Q: The target is 50S ribosomal protein L6: MVIGVTEGFTKKLQLVGVGYRAAVKGNVINLSLGFSHPVDHQLPAGITAECPTQTEIVLKGADKQVIGQVAADLRAYRRPEPYKGKGVRYADEVVRTKEAKKK

The starting antibody Fv, numbered sequentially along each of its heavy (HC) and light (LC) chains, is: VH: EVQLVQSGAEVKKPGASVKVSCKASGYTPPVYIDHWVRQAPGQGLEWIGGIIAVIDRTFYRRKFQGRVTMTADTSTSTVYMELSSLRSEDTAVYYCAREIPSEGYHLKYWGQGTLVTVSS VL: DVQVTQSPSSLSASVGDRVTITCRSSQSLLYYDGKNYLSWYLHKPGKAPQLLIYEASNRESGVPDRFSGSGSGTDFTLTISSLQPEDFATYYCQQSATRPYTFGQGTKVEIK

Backbone model:
């Protein structure tokens, strides 16, 4: 396994919600997010995507900023709900804050 | 850096409609949200709604539902807000503002404002 | 709808004073991702509002470091450590944790 520039970066997203799904065809991500029409998202050069399941998107590329931007764009199509996170969310989002002290 | 330039001031009679434009220039990531916020005389800022232009998805504050329509023309980088059945209490300065979701959920860029006066 | 309420509604201050404005939300603004979606804006008559603070405590680029934000959950504070002549304005807090986005009623900072 080669270390350094060949490692690249990955970013995972999760679709949370009944009937929400994603598929990748070439450089286009097709999203079903409960709108009247699916969303087709064109990937920029240097970014690839795959869907390990129909509710997961894995972005890969050499430029972390570009991956982050693509991930944010996908999330923006259906911003997660405040508490349950229904929508398009980052798979690595962790609620690190507990409310114990305020209760 | 994004700049938002709005159409000029308008004077309307009660019951009429007004359509305010907001033209963007400068670089923006592919997905952005344009919002409309108003300030009536002596009042604070009031959020009206927004639009995700690239997918033509709108969301409106309930009190404006049925009277407001937001549209976008991505070929001219322009978003519009139309408010119908105008009343005197709709007299306000109307602002467009752009949210860049990759930079957070906040209103980062603002237009200069458009005064809409509703008088009989 | 989530309501945000500012205190005080107005204040008088002199250049060099430390100014503190509070914002209280009717519901927690702590989003499922661990961030507090509360922003602060400065607004002067005849000008567009200007973003100062986002996510409760992050200063927007180009905003002087005399402006700081703090708080979590339902209670938030904007602090101006040493008031300058250009800081006399109305300040608004605004939540974006859930739609509709809502603003506080504003705090007018006036010259004493």

A: All structures and effects on binding here are computed by a model, not measured.

Q: What does HC R57E do?

A: It underperforms the starting design in silico. HC Arg57, in CDR-H2, rests against target Phe35, near the like-charged target Arg78. Glutamate keeps the Phe35 contact but forms no salt bridge with Arg78, and HC Pro29 loses touch with target Gln69. Removing an apparent repulsion is not enough here.

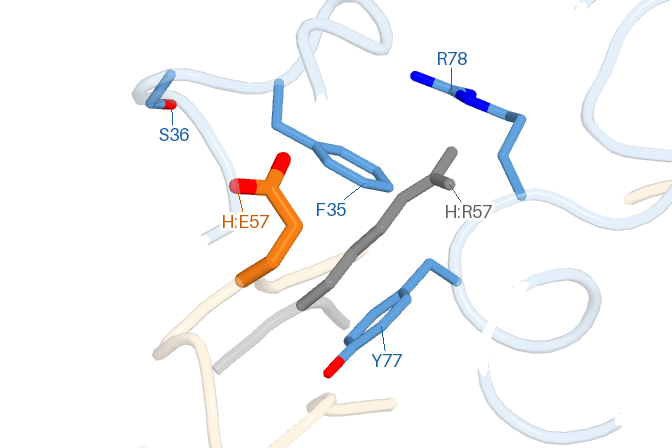
HC R57E beside target Phe35, Ser36, Tyr77 and Arg78, with the old side chain gray, the new one orange and the target's residues blue. Dashes in these pictures mark polar contacts in a single prediction; a bond that most other predictions lack is treated as absent in the text.

Q: What about LC Y31L?

A: Predicted binding is about the same, so the start remains the running best. In CDR-L1, Tyr31 hydrogen-bonds to target Arg79 and the Pro80 backbone, and lies against Glu81 and Pro82. Leucine only grazes Arg79, and HC Val31 loses contact with target Ala76. The contacts don't explain why these losses cost so little.

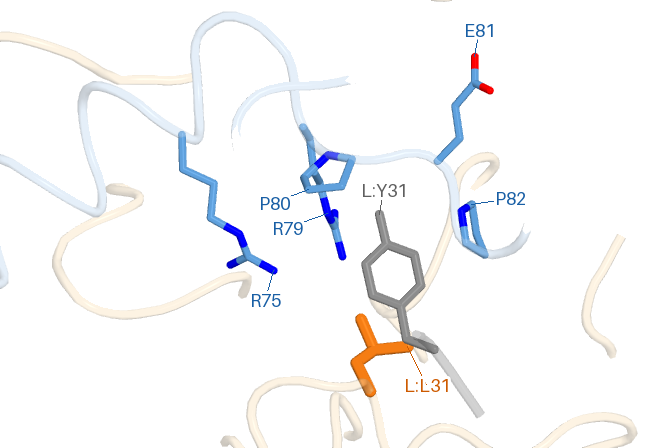
LC Y31L with target Arg75, Arg79, Pro80, Glu81 and Pro82.

Q: How does HC I55T fare?

A: It scores below the start. Ile55 of CDR-H2 sits in a hydrophobic patch formed by target Phe35, Val39 and Tyr77. The smaller, more polar threonine no longer reaches Val39. Contacts also come and go elsewhere, but the patch probably prefers the larger nonpolar side chain.

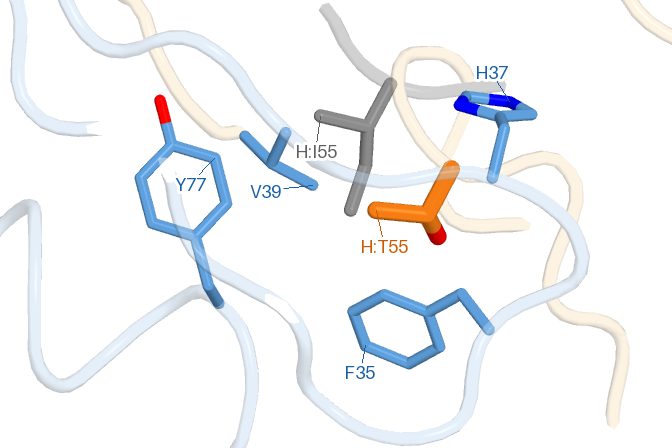
HC I55T with target Phe35, His37, Val39 and Tyr77.

Q: And LC Y101R?

A: By the model, this variant is far less likely to bind. Tyr101 of CDR-L3 hydrogen-bonds to target Arg79. An arginine there could repel that residue, but the variant cannot be placed reliably on the target, so its contacts are unknown.

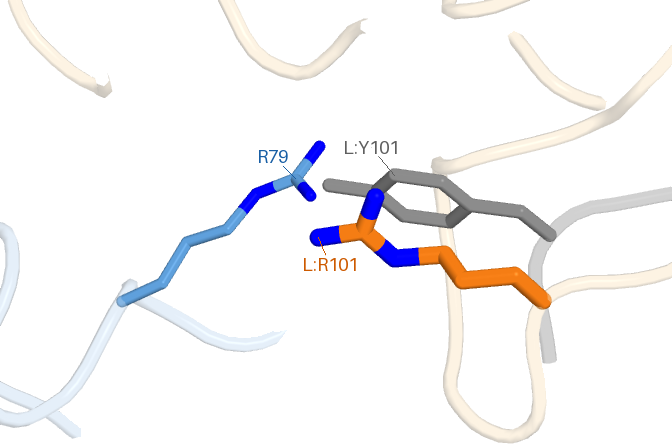
LC Y101R with target Arg79.

Q: What happens with HC D56G?

A: It outperforms the start in silico and becomes the running best. Neither aspartate nor glycine at this CDR-H2 position contacts the target consistently. Elsewhere, HC Ser102 trades its hydrogen bond to target Gln69 for a packing contact, while HC Pro29 and Val31 part from target Gln69 and Ala76, respectively. None of that explains the gain, which may come from a freer loop or the loss of a negative charge.

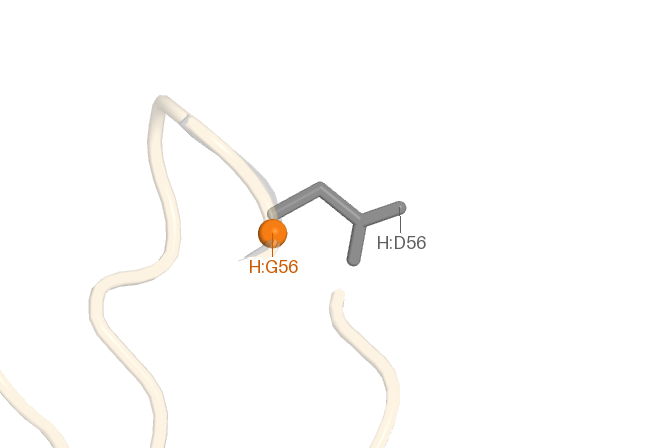
HC D56G, with no target residue near enough to draw.

Q: What does adding HC V54K do?

A: Predicted binding is stronger, and the substitution is kept. Val54, also in CDR-H2, only brushes target Tyr77. Lysine lies along that tyrosine and hydrogen-bonds both to it and to the backbone of target Asp40. Its long carbon chain and amino tip seem well suited to an aromatic surface bordered by hydrogen-bond acceptors.

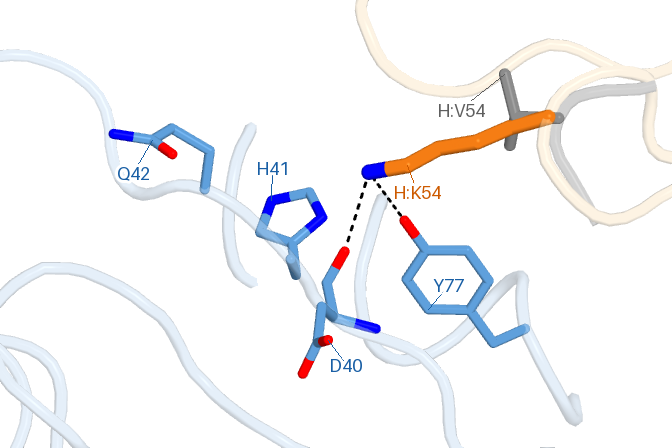
HC V54K with target Asp40, His41, Gln42 and Tyr77.

Q: How about LC R99D?

A: The variant scores below the running best and is dropped. Arg99 of CDR-L3 sits near the positive target Arg79. Aspartate removes that like-charge pairing but finds no lasting partner, so the contacts leave the decline unexplained.

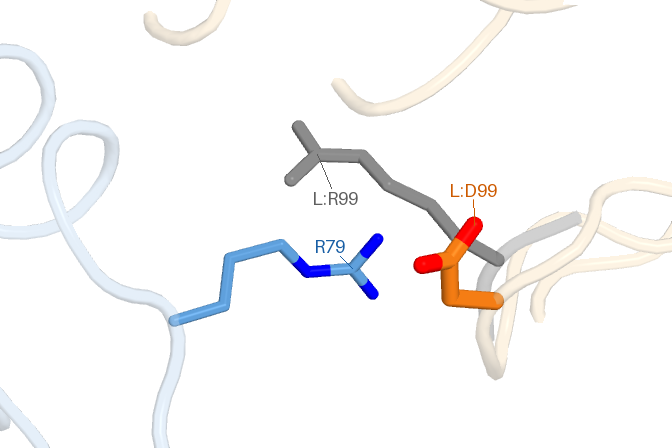
LC R99D with target Arg79.

Q: And HC P29G together with LC Y31L/R99D?

A: It scores about level with the running best, which stays. Neither HC Gly29, in CDR-H1, nor the proline it replaces holds a contact. LC Leu31 again gives up the hydrogen bonds to target Arg79 and Pro80, and LC Asp99 remains unpaired. HC Pro101 gains contact with target Ala72. Something may offset the cost of LC R99D, but the effects cannot be separated.

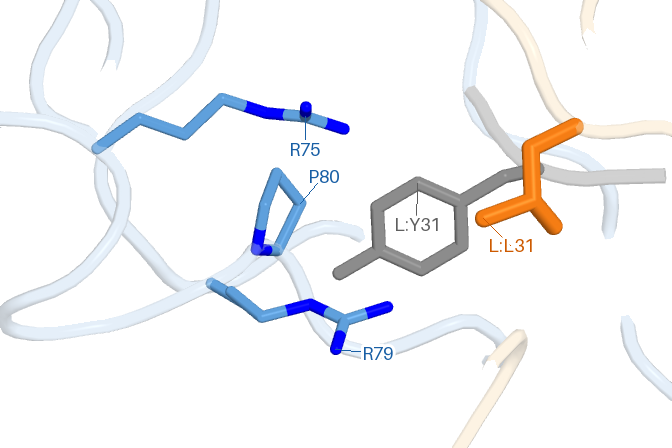
LC Y31L with target Arg75, Arg79 and Pro80.

Q: What comes of HC E99D with LC R99D/P100L?

A: This combination is more likely to bind, by the model, and becomes the running best. LC Asp99 now forms a salt bridge with target Arg79. That arginine also gains a hydrogen bond to the LC Thr98 backbone and contact with LC Tyr31, while losing hydrogen bonds to LC Ala97 and Tyr101. HC Tyr105 loses its bond to target Arg75.

HC position 99, in CDR-H3, and LC position 100, in CDR-L3, make no consistent target contact before or after. Since LC R99D underperforms alone, one or both may reshape the loops to let the charges pair, though no single substitution can take the credit.

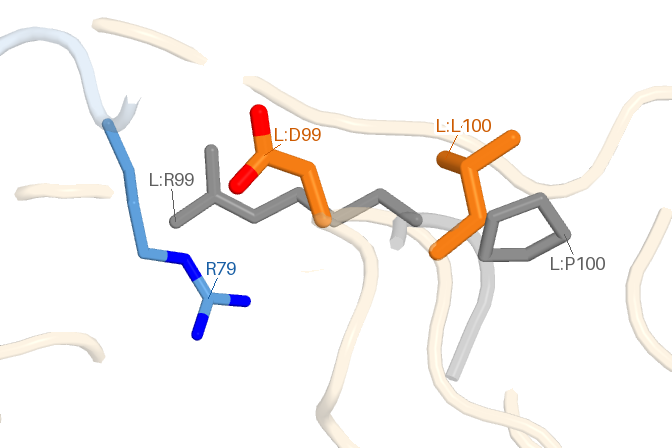
LC R99D/P100L with target Arg79.

Q: What about HC P30R/P101W with LC Y32V?

A: Predicted binding is far weaker. HC Arg30 makes a salt bridge with target Asp73, which proline hardly reached, and touches Gln69. HC Trp101 keeps proline's contact with target Ala76 and adds Asp73. However, HC Ile52 and Lys54 stop resting against target Tyr77, and LC Val32 loses tyrosine's hydrogen bond to the target Pro82 backbone, along with its contacts to Glu81, Glu93 and Val94. Replacing rigid prolines with bulky residues may disturb the heavy chain's fit.

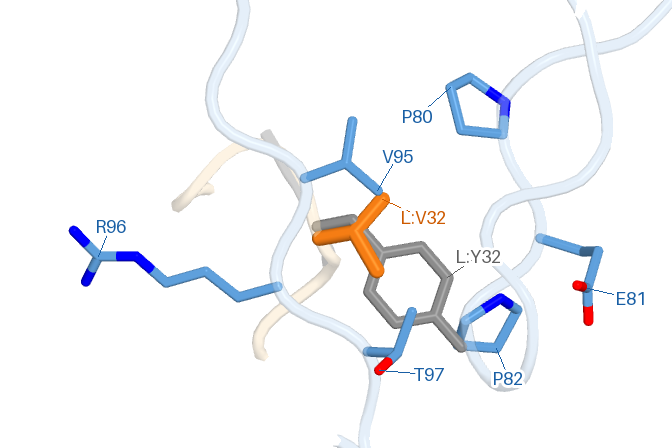
LC Y32V with target Pro80, Glu81, Pro82 and Val95, the old binder laid onto the new pose.

Q: What does LC Y32V do alone?

A: It makes little difference in silico, so tyrosine stays. In CDR-L1, Tyr32 spans target Pro80 to Pro82 and Glu93 to Val95. Valine keeps Pro80, Glu93 and Val94, and its backbone hydrogen-bonds to that of Val94. This tolerance suggests that the previous decline involves the HC substitutions.

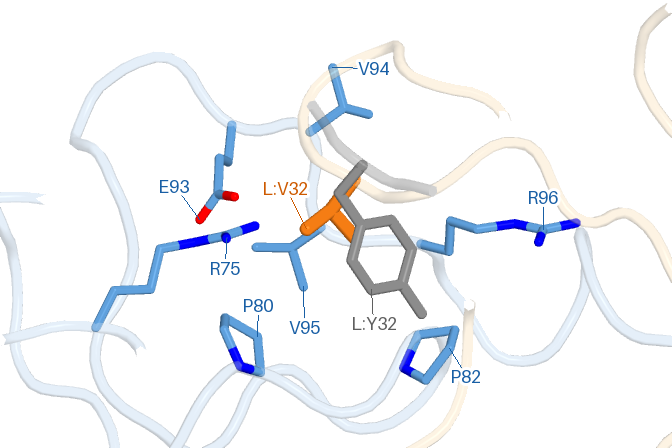
LC Y32V with target Pro80, Pro82, Glu93, Val94 and Val95.

Q: How does HC V31D/P101R with LC Y31Q compare?

A: It scores far below the running best, and the pose shifts. HC Val31, in CDR-H1, lies against target Asp73 and Tyr77, whereas aspartate holds neither. HC Arg101 keeps target Ala76 and forms a salt bridge with Asp73, as does HC Lys54, but HC Ile52 and Lys54 both let go of target Tyr77. LC Gln31 touches target Pro82 in place of Arg79 and Pro80. The blame cannot be divided, but again new salt bridges appear not to make up for a looser hold on Tyr77.

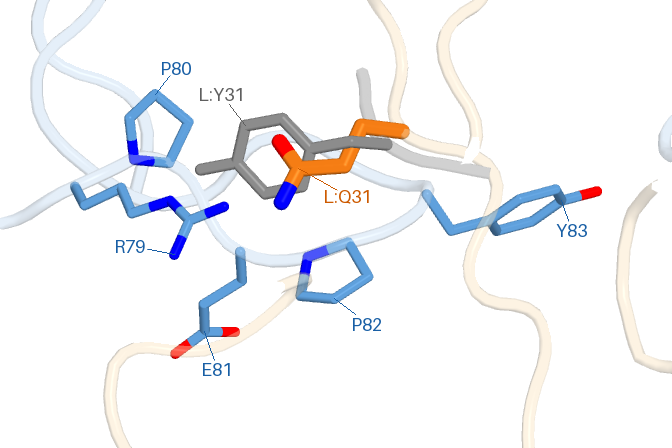
LC Y31Q with target Arg79 through Tyr83, the old binder laid onto the new pose.

Q: And LC A97D?

A: Predicted binding is essentially unchanged, and the substitution is not kept. Ala97 of CDR-L3 only skims target Arg79. Aspartate pairs with target Lys98, a salt bridge that perhaps merely repays the cost of shedding water.

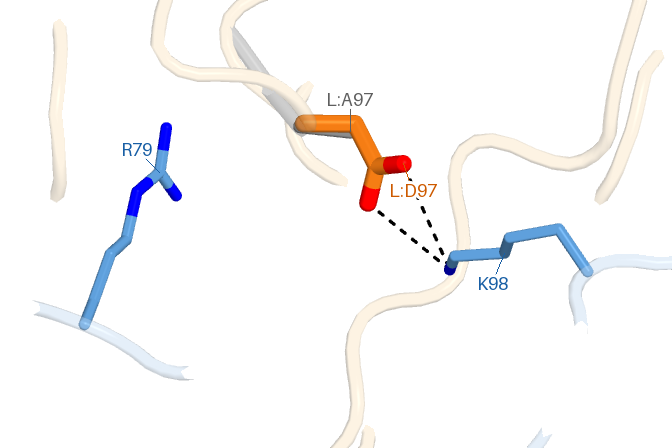
LC A97D with target Arg79 and Lys98.

Q: What is the effect of HC V31K?

A: It underperforms in silico by a wide margin. Valine fits against Asp73 and Tyr77 on the target helix, while the lysine variant yields no dependable pose. Although the nearby aspartate offers an opposite charge, the site may lack room for a long, charged side chain.

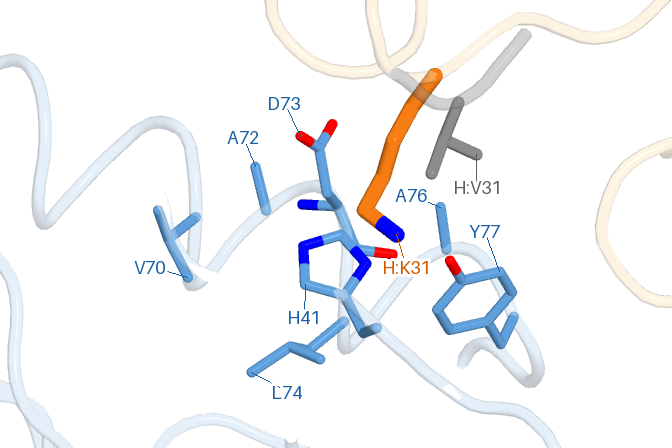
HC V31K with target Asp73, Ala76 and Tyr77, the variant laid onto the earlier design's pose.

Q: What about LC A97Q?

A: It scores on a par with the running best, so alanine stays. Glutamine likewise only skims target Arg79, and HC Lys54 regains a hydrogen bond to the target Asp40 backbone without evident benefit. LC position 97 seems permissive.

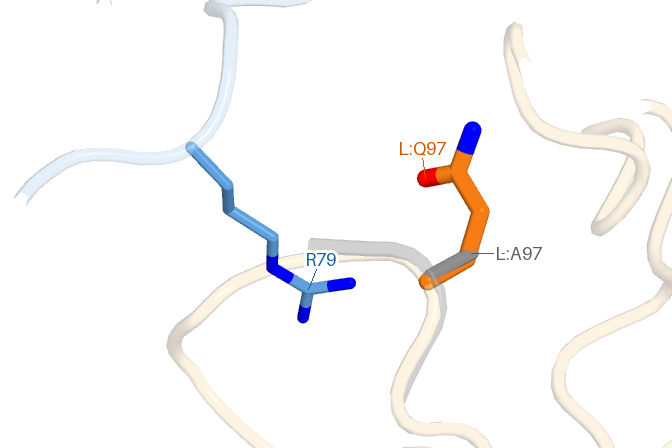
LC A97Q with target Arg79.

Q: Which design is best overall?

A: The one carrying HC V54K/D56G/E99D and LC R99D/P100L. Its predicted binding is far stronger than the start's, and its interface is modelled with confidence: VH: EVQLVQSGAEVKKPGASVKVSCKASGYTPPVYIDHWVRQAPGQGLEWIGGIIAKIGRTFYRRKFQGRVTMTADTSTSTVYMELSSLRSEDTAVYYCARDIPSEGYHLKYWGQGTLVTVSS VL: DVQVTQSPSSLSASVGDRVTITCRSSQSLLYYDGKNYLSWYLHKPGKAPQLLIYEASNRESGVPDRFSGSGSGTDFTLTISSLQPEDFATYYCQQSATDLYTFGQGTKVEIK

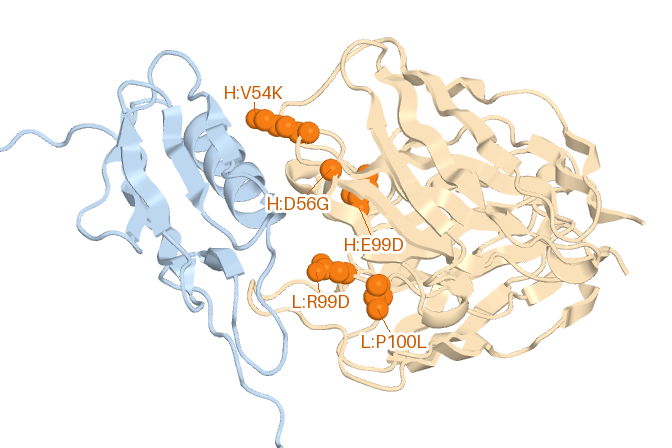
The final complex, with the target pale blue, the binder pale orange and side chains that differ from the start as orange spheres.

Q: What does this target want from a binder?

A: The predictions favor a close fit around target Tyr77: a compact valine at HC 31, isoleucine at HC 52, a hydrogen-bonding lysine at HC 54, and a nonpolar HC Ile55 that also reaches target Phe35 and Val39. Beside them, glycine is preferred to aspartate at HC 56.

They also favor surrounding target Arg79 with HC Tyr105, LC Tyr31, CDR-L3 backbone groups and LC Asp99, whose salt bridge appears only alongside HC Asp99 and LC Leu100. LC Asp33 pairs with target Arg75. There is latitude for leucine at LC 31, valine at LC 32, and aspartate or glutamine at LC 97.

They disfavor charge at HC 31, threonine at HC 55, glutamate at HC 57, arginine at LC 101, and combinations that gain salt bridges to target Asp73 while losing contact with Tyr77.